Designing a minibinder for an Oceanicaulis peroxiredoxin

An isoleucine on a surface loop marks the site on this target, the glutathione-dependent peroxiredoxin from Oceanicaulis. Nonpolar side chains lie around it, and a nearby helix carries a lysine and two arginines. The binder is a helical miniprotein of 86 residues. All structures and binding outcomes here are computed, and none has been measured.

Target sequence: MKVILGQRIPDVYVGHLDEAGSPVSISLRGILDQGTHIVIGVPGAFTPICTKRHLPRFIEKAPALKQSGFDQISCIVSNDPFAVDQWRRQIDPEGRLQFYADGPMAFSRWFGLTETLPDHLHMGERSKRYLLIVRNGVVQRVNIERTVIEFTCTGPEDLDADSLAF

Starting binder: GSSDREAFLEGFQRIVDLFDEGDIDGTIEALREMVEFFEEKGYVDKDEVYSYFYNFMFTPRFEDAMSQDDYDEFQRLYDRLMDVAQ

Computed backbone of the complex, before any changes:
């Protein structure tokens, strides 16, 4: 299914580590069904653009974005929860964003938002870089980068003040 | 044709050389020149652009070398190149 705008968030589960360090599963629909959310899809933990540009900008802007009306900023990562937990501890030690592991890419694949990376990178298929605004479980905005090496339309600067007023 | 490919390879090598010298403004200008050439000329292979720029851009060294403003400009120019690539 390639139509994304206006779709309801699929009933998929994503992962994170509990306090004891064990993988647990959480309903993404359960998280996103109420309120207004920014959802960021990324190709992988520790990769250059995600780590140096994309996530740092959202982490920097997170307090202002939450004050402007976003209830949560969630990052969906094409990795296991062990890698995601270590990555988020390094780039977001204050916990400004929520990070969810989607190694199976159940969420990104549902919307056709995956990409096979060049073979020499040995990364295989990964989530594309994308930005969604989700209100009460329904996708209200979709920005998708053309390739994993691009970062032109999925930053906090690409959010429109009018998208908050709906 | 083969002259278009030679122009791409020469332009890419110029970008890399300027970057390796630490001349970030020159790096961006060299990319702008390449983009403008192919916007006028009309043919560069999309898979080939991917292959060369992937190895260059998908690295911590590339990310660490640029200010945010320079990075954003490089990204905009690369996006324009991908718009004309076939």
């Amino acid at each position: 299914m390639k139509v994304i705008l206006g779709q309801r968030i699929p009933d998929v589960y994503v992962g994170h580590l509990d306090e004891a360090g064990s993988p647990v599963s959480i309903s993404l629909r359960g998280i996103l069904d109420q309120g207004t959310h920014i959802v960021i899809g990324v190709p992988g933990a520790f990769t250059p653009i995600c780590t140096k540009r994309h996530l740092p900008r959202f982490i920097e802007k997170a307090p202002a974005l939450k004050q402007s009306g976003f209830d949560q900023i969630s990052c969906i990562v094409s990795n296991d929860p062990f890698a995601v937990d270590q990555w988020r501890r390094q780039i977001d030690p204050e916990g400004r964003l929520q990070f969810y592991a989607d190694g199976p890419m159940a969420f990104s694949r549902w919307f056709g938002l995956t990409e096979t990376l060049p073979d020499h990178l040995h990364m295989g298929e990964r989530s594309k870089r994308y930005l969604l605004i989700v209100r009460n479980g329904v996708v209200q905005r979709v920005n998708i980068e053309r390739t994993v090496i691009e970062f032109t339309c999925t930053g906090p600067e690409d959010l429109d003040a009018d998208s908050l007023a709906f | 044709g083969s002259s278009d490919r030679e122009a791409f390879l020469e332009g890419f090598q110029r970008i890399v050389d300027l970057f390796d010298e630490g001349d970030i403004d020159g790096t961006i200008e060299a990319l702008r020149e390449m983009v403008e050439f192919f916007e006028e000329k009309g043919y560069v292979d999309k898979d080939e652009v991917y292959s060369y720029f992937y190895n260059f851009m998908f690295t911590p060294r590339f990310e660490d070398a640029m200010s945010q403003d320079d990075y954003d400009e490089f990204q905009r120019l690369y996006d324009r190149l991908m718009d004309v690539a076939q």

In the starting complex, that isoleucine, Ile149, touches the binder's Tyr54, Phe58 and Tyr78. The binder's Glu63, Asp64 and Asp72 pair with the target's Arg53, Lys52 and Arg57, respectively, while its Asp79 and Asp83 both reach target Arg146. Every replacement is made in the binder, and each mutant is compared with its parent, the best design up to that point.

1. Aspartate 79 to tyrosine leaves predicted binding essentially unchanged. The aspartate forms a salt bridge with target Arg146 but also sits near the like charge of target Glu150. Tyrosine gives up both, resting against Arg146 and making a backbone hydrogen bond with it. Elsewhere, binder Met82 loses Arg146 and binder Tyr50 gains a hydrogen bond to target Glu115. Gains and losses seem to cancel, and the parent stays.

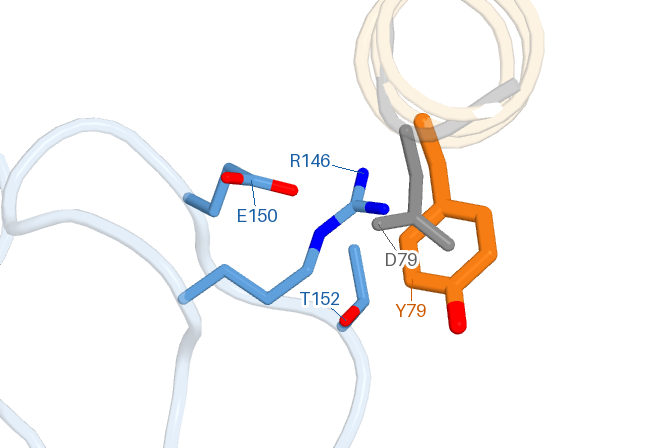
Aspartate 79 to tyrosine, with the old side chain in gray, the new one in orange, and target Arg146, Glu150 and Thr152 in blue. Only one of the repeated predictions is pictured each time, with dashes for its possible hydrogen bonds; the discussion ignores those that don't recur across predictions.

2. Phenylalanine 58 to glutamate improves predicted binding. From its loop, the phenylalanine touches the target's Thr47, Pro48, Leu121, Met123, Val148 and Ile149. Glutamate lies against target Pro48 and Ile49 and hydrogen bonds to the Ile49 backbone. Neighbouring contacts shift too: binder Tyr50 bonds to target Glu115, and binder Asn55 loses its bond to target His120. A carboxylate suits the free backbone amides at the start of a helix, which may outweigh the lost packing. Glu58 is carried forward.

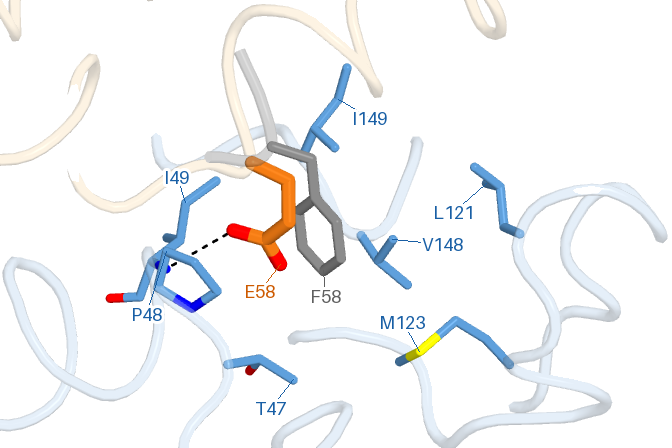
Phenylalanine 58 to glutamate, near target Pro48, Ile49, Leu121 and Ile149.

3. With glutamate 58 changed to valine, predicted affinity is far lower. The mutant cannot be placed reliably on the target, so its contacts are unknown. Valine offers neither glutamate's hydrogen bond to target Ile49 nor phenylalanine's broad reach, which may be why it fares so poorly. Glu58 remains.

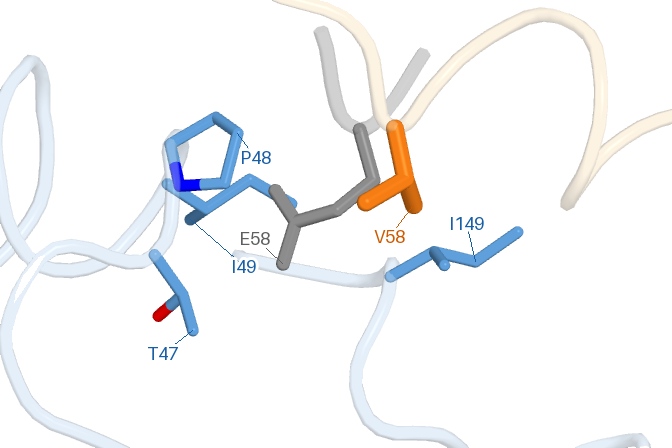
Glutamate 58 to valine, beside target Thr47, Pro48 and Ile49.

4. Proline 60 to lysine, together with glutamine 68 to tryptophan, sharply reduces predicted binding. In the parent, the proline rests on target Pro48 and Lys52, while the glutamine hydrogen bonds to target Arg53 and touches Arg57. No dependable complex emerges for the mutant. Lysine may be repelled by this basic helix, or tryptophan may crowd it, but the effects cannot be separated. Neither replacement is kept.

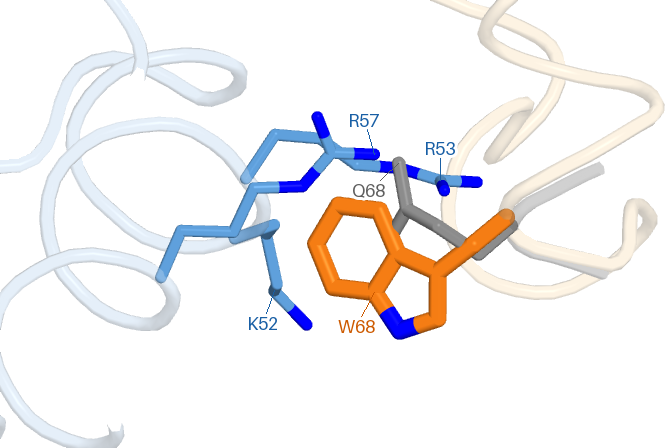
Glutamine 68 to tryptophan, with target Lys52, Arg53 and Arg57.

5. Asparagine 55 to phenylalanine is expected to give a weaker binder. This helical asparagine only grazes target His120 and Leu121, whereas the ring settles against both. The contacts do not explain the decline, and the parent is retained.

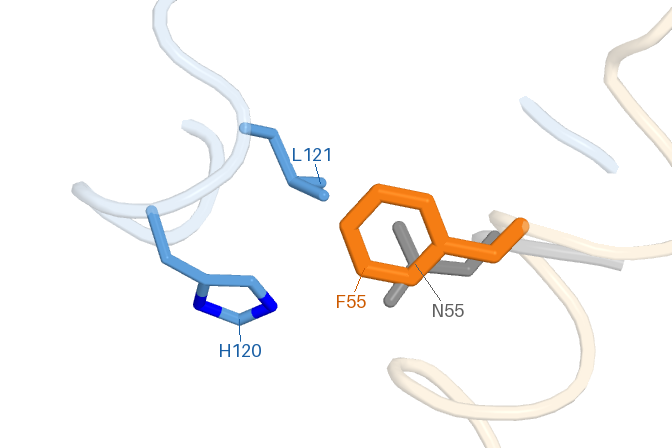
Asparagine 55 to phenylalanine, next to target His120 and Leu121.

6. Changing tyrosine 50 to isoleucine makes predicted affinity much lower. The tyrosine reaches from the binder's third helix to hydrogen bond with target Glu115 and lie against Pro118, Thr147 and Ile149. The mutant's position on the target is uncertain. A shorter, branched side chain probably cannot cover the same surface as the ring. Tyrosine stays.

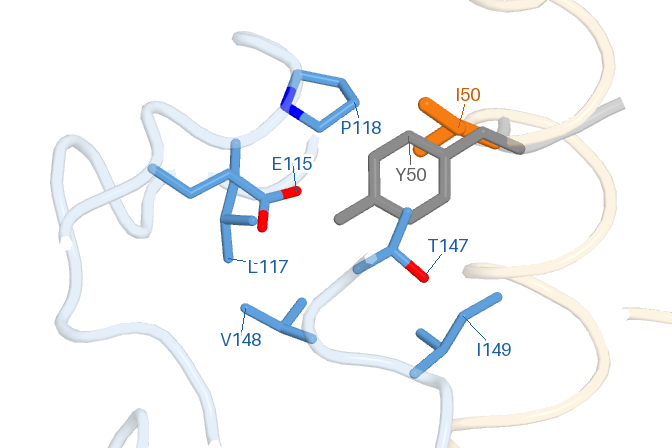
Tyrosine 50 to isoleucine, among target Glu115, Pro118, Thr147 and Ile149.

7. After glutamine 75 is changed to glutamate, predicted binding is greatly reduced. The glutamine, on the fifth helix, hydrogen bonds to the backbone of target Ile149 and Phe151 and leans on Glu150 and Phe151. The mutant has no convincing bound arrangement. Glutamate is almost the same shape, but its charged side chain cannot donate a hydrogen bond and would sit beside the acidic Glu150. Either could account for the loss, and Gln75 is kept.

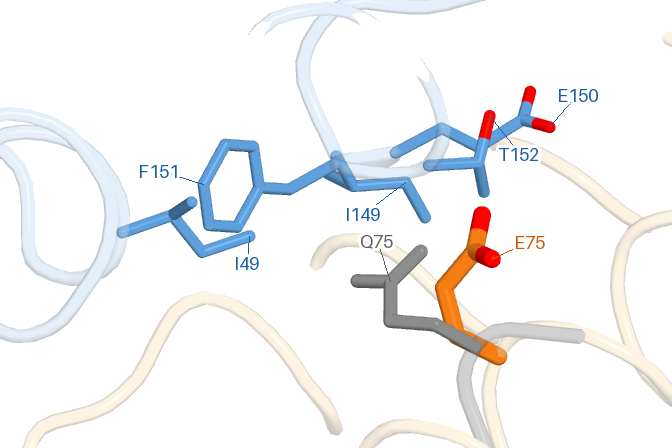
Glutamine 75 to glutamate, alongside target Ile149, Glu150 and Phe151.

8. Tyrosine 50 to arginine lowers predicted affinity. Arginine forms a salt bridge with target Glu115 and still touches Thr147, but lets go of Pro118 and Ile149. Binder Asn55 regains its bond to target His120, and binder Met57 meets target Ile149. These additions apparently do not repay the lost ring packing, so the parent stands.

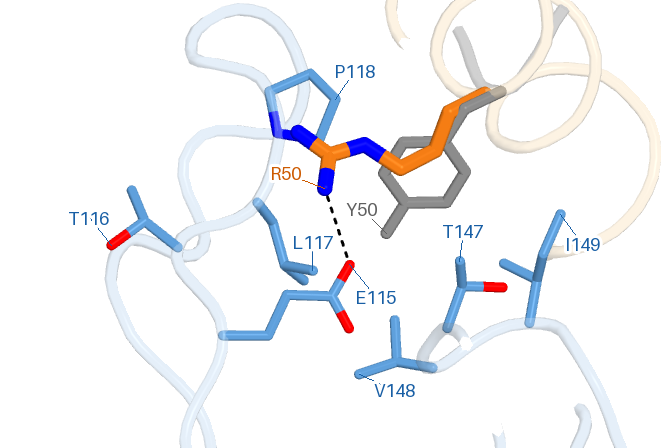
Tyrosine 50 to arginine, with target Glu115, Pro118 and Thr147.

9. With phenylalanine 53 changed to arginine, the mutant is expected to be a much weaker binder. The phenylalanine only brushes target Ile149, yet the mutant yields no trustworthy complex. Direct contacts explain little here. The ring may support the binder's own helical core, where a charge would be poorly tolerated. The replacement is dropped.

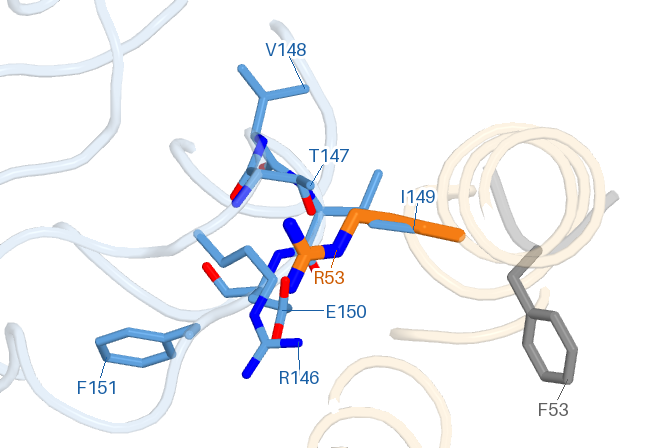
Phenylalanine 53 to arginine, laid onto the parent's pose beside target Arg146 through Phe151.

10. Tyrosine 50 to phenylalanine raises predicted affinity. Removing the hydroxyl ends the hydrogen bond to target Glu115, but the ring keeps target Pro118, Thr147 and Ile149 and adds Leu117 and Val148. Taken with the isoleucine and arginine mutants, this suggests that a well-seated aromatic ring matters more here than a polar link to Glu115. Phe50 joins Glu58 in the parent.

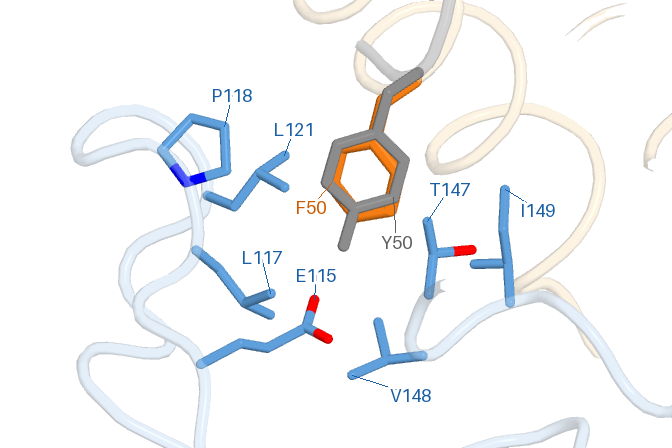
Tyrosine 50 to phenylalanine, among target Leu117, Pro118, Val148 and Ile149.

11. Threonine 59 to tryptophan reduces predicted binding severely. This loop threonine makes only glancing contact with target Pro48, and how the mutant would sit is unresolved. The contacts offer no clear cause, though a bulky ring might distort the loop that presents binder Glu58. Threonine is retained.

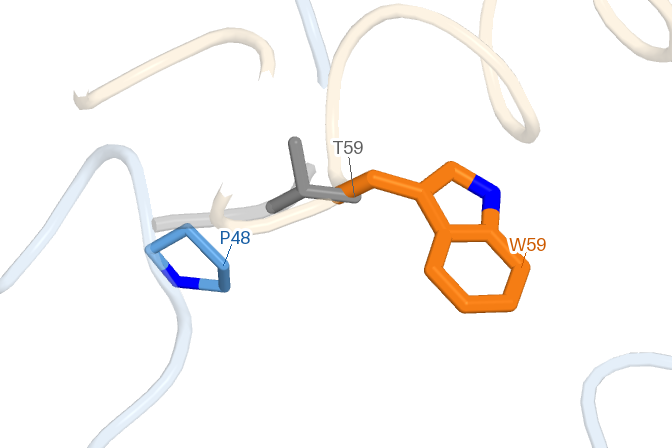
Threonine 59 to tryptophan, near target Pro48.

12. Tyrosine 54 to tryptophan and tyrosine 71 to leucine together give a far lower predicted affinity. In the parent, Tyr54 lies on target Leu121, Val148 and Ile149, and Tyr71 lies against target Arg53. The mutant cannot be positioned with any certainty. Tryptophan may be too large for the first site, or leucine a poor substitute for the flat ring at the second, but neither is tested alone. Both tyrosines stay.

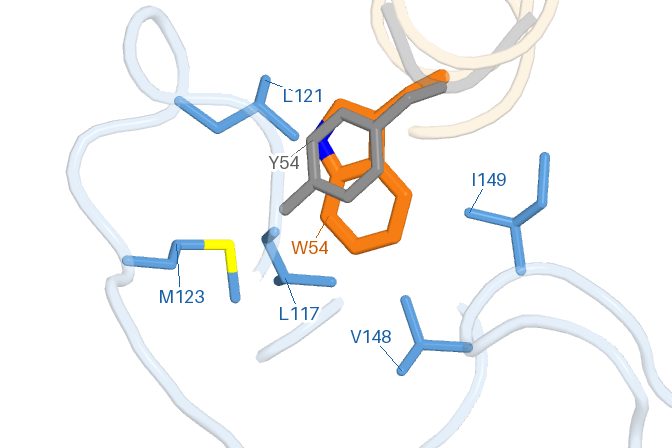
Tyrosine 54 to tryptophan, with target Leu121, Val148 and Ile149.

13. Combining methionine 57 to phenylalanine with glutamate 63 to threonine is expected to make a weaker binder. The new ring presses on target Ile49 and Ile149, which methionine scarcely reaches. Threonine preserves the backbone hydrogen bond to target Arg53 but loses the salt bridge to it and the contact with Ile49. Binder Pro60 also parts from target Lys52. Either replacement could be responsible, and neither is adopted.

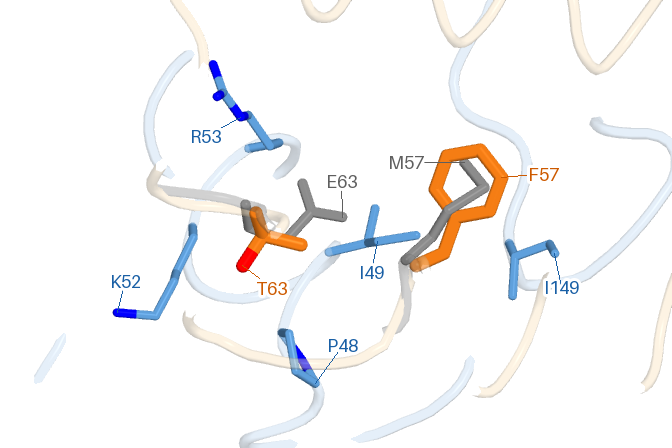
Methionine 57 to phenylalanine and glutamate 63 to threonine, near target Ile49, Arg53 and Ile149.

14. With proline 60 changed to aspartate and glutamate 63 to asparagine, predicted binding is improved. Both positions lie on the fourth helix, and both lose contact with target Pro48. Aspartate stays against target Lys52, where its negative charge may help. Asparagine gives up the salt bridge to target Arg53 but retains the backbone hydrogen bond and nestles against Ile49, Lys52 and Arg53. Binder Met82 loses its backbone bond to target Arg146. The credit belongs to the pair, and both enter the parent.

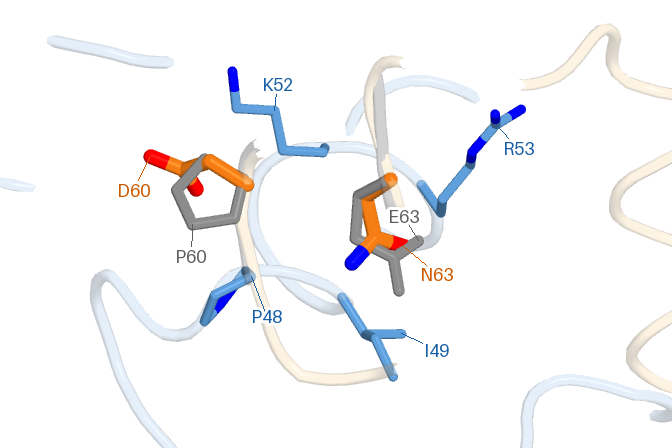
Proline 60 to aspartate and glutamate 63 to asparagine, beside target Pro48, Ile49, Lys52 and Arg53.

15. Phenylalanine 50 to threonine reduces predicted binding. Where the ring spans target Leu117, Pro118, Thr147, Val148 and Ile149, threonine just skims Ile149. Binder Met82 recovers its backbone bond to target Arg146, but uncovering the largely nonpolar patch probably costs more. Phe50 stays.

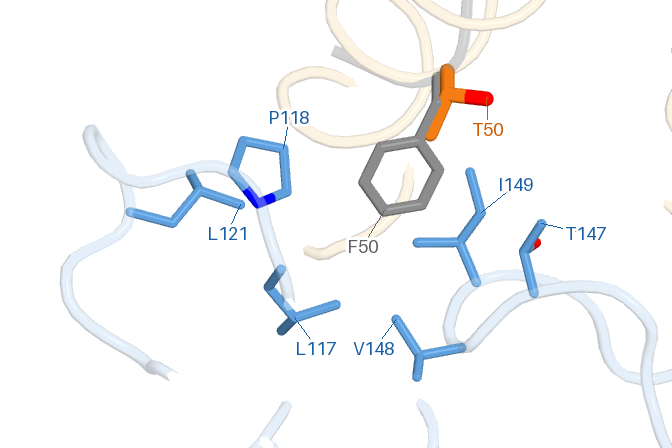
Phenylalanine 50 to threonine, with target Leu117, Pro118 and Ile149.

16. For asparagine 63 to tryptophan, predicted affinity is much lower. Tryptophan keeps asparagine's contacts and adds target Pro48, but the fifth helix changes its grip. Binder Gln68, Tyr71 and Gln75 make new contacts, while Tyr71 leaves target Arg53 and binder Asp72 loses its salt bridge to target Arg57. The large ring may be accommodated at its neighbours' expense. The parent keeps Asn63.

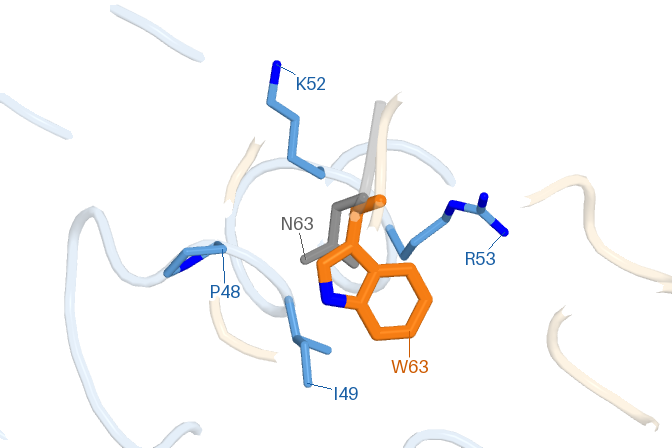
Asparagine 63 to tryptophan, next to target Pro48, Ile49, Lys52 and Arg53.

17. Lysine 46 to asparagine, paired with methionine 57 to glutamate, is expected to yield a far weaker binder. Asparagine removes a like charge near target Arg146 but makes no stable contact. Glutamate, like methionine, hardly reaches target Ile49 and Ile149. Binder Glu58 loses target Pro48, and binder Asn63 trades its packing on target Ile49 and Arg53 for another hydrogen bond to Arg53. A charge beside the isoleucines is a plausible cause, though no mutant isolates it. Both replacements are discarded.

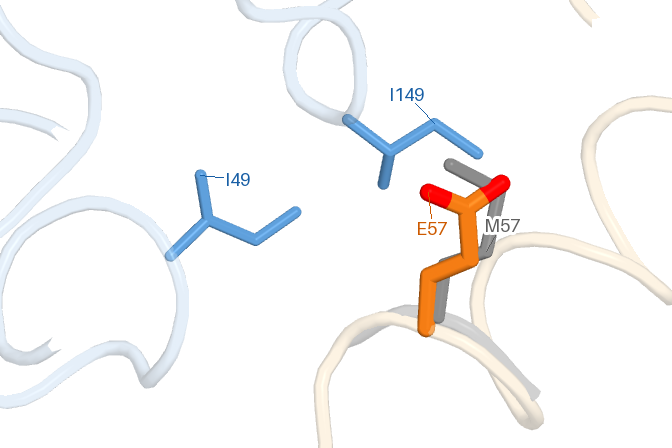
Methionine 57 to glutamate, near target Ile49 and Ile149.

The best design overall carries tyrosine 50 to phenylalanine, phenylalanine 58 to glutamate, proline 60 to aspartate and glutamate 63 to asparagine. Its predicted binding is far better than that of the starting design, and its interface is modelled with confidence.

Final binder: GSSDREAFLEGFQRIVDLFDEGDIDGTIEALREMVEFFEEKGYVDKDEVFSYFYNFMETDRFNDAMSQDDYDEFQRLYDRLMDVAQ

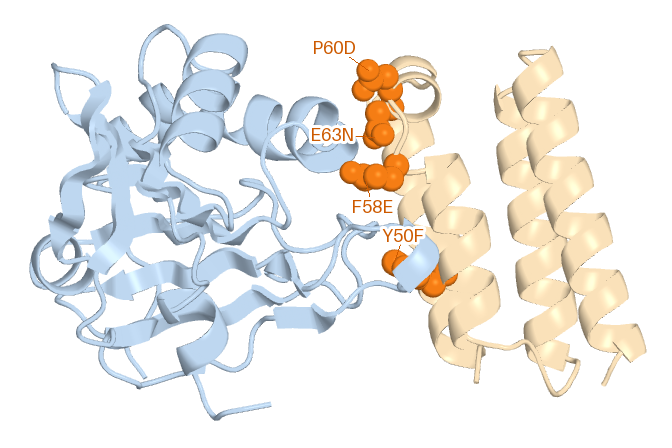
The final complex, with the target in pale blue, the binder in pale orange and the side chains that differ from the start as orange spheres.

Against this target, the predictions favor aromatic rings around its Ile149 and the neighbouring Leu117, Pro118, Leu121 and Val148. The binder supplies them with Phe50, Tyr54 and Tyr78. The evidence is clearest at position 50, where phenylalanine outperforms tyrosine, and isoleucine, arginine and threonine all fall short of their parents.

They also favor particular polar side chains near the target's backbone. Binder position 75 calls for glutamine, whose neutral amide bonds to the main chain of target Ile149 and Phe151. Position 58 does best with glutamate, set against target Pro48 and Ile49, although the hydrogen bond it first makes there is not evident in the final model.

Facing the target's basic residues, the favored surface is acidic or neutral. Binder Asp64 pairs with target Lys52, Asp72 with target Arg57, and Asp79 and Asp83 with target Arg146, though position 79 accepts tyrosine about as well. Binder Asp60 and Asn63 are favored as a pair.

The predictions argue against valine at binder position 58, tryptophan at 59 or 63, phenylalanine at 55, arginine at 53 and glutamate at 75. Replacements at 46, 54, 57, 68 and 71, and lysine at 60, are tested only in pairs, so their poor results call for caution without fixing blame. An added contact or salt bridge does not ensure higher predicted affinity, so each should be weighed against what the rest of the interface gives up.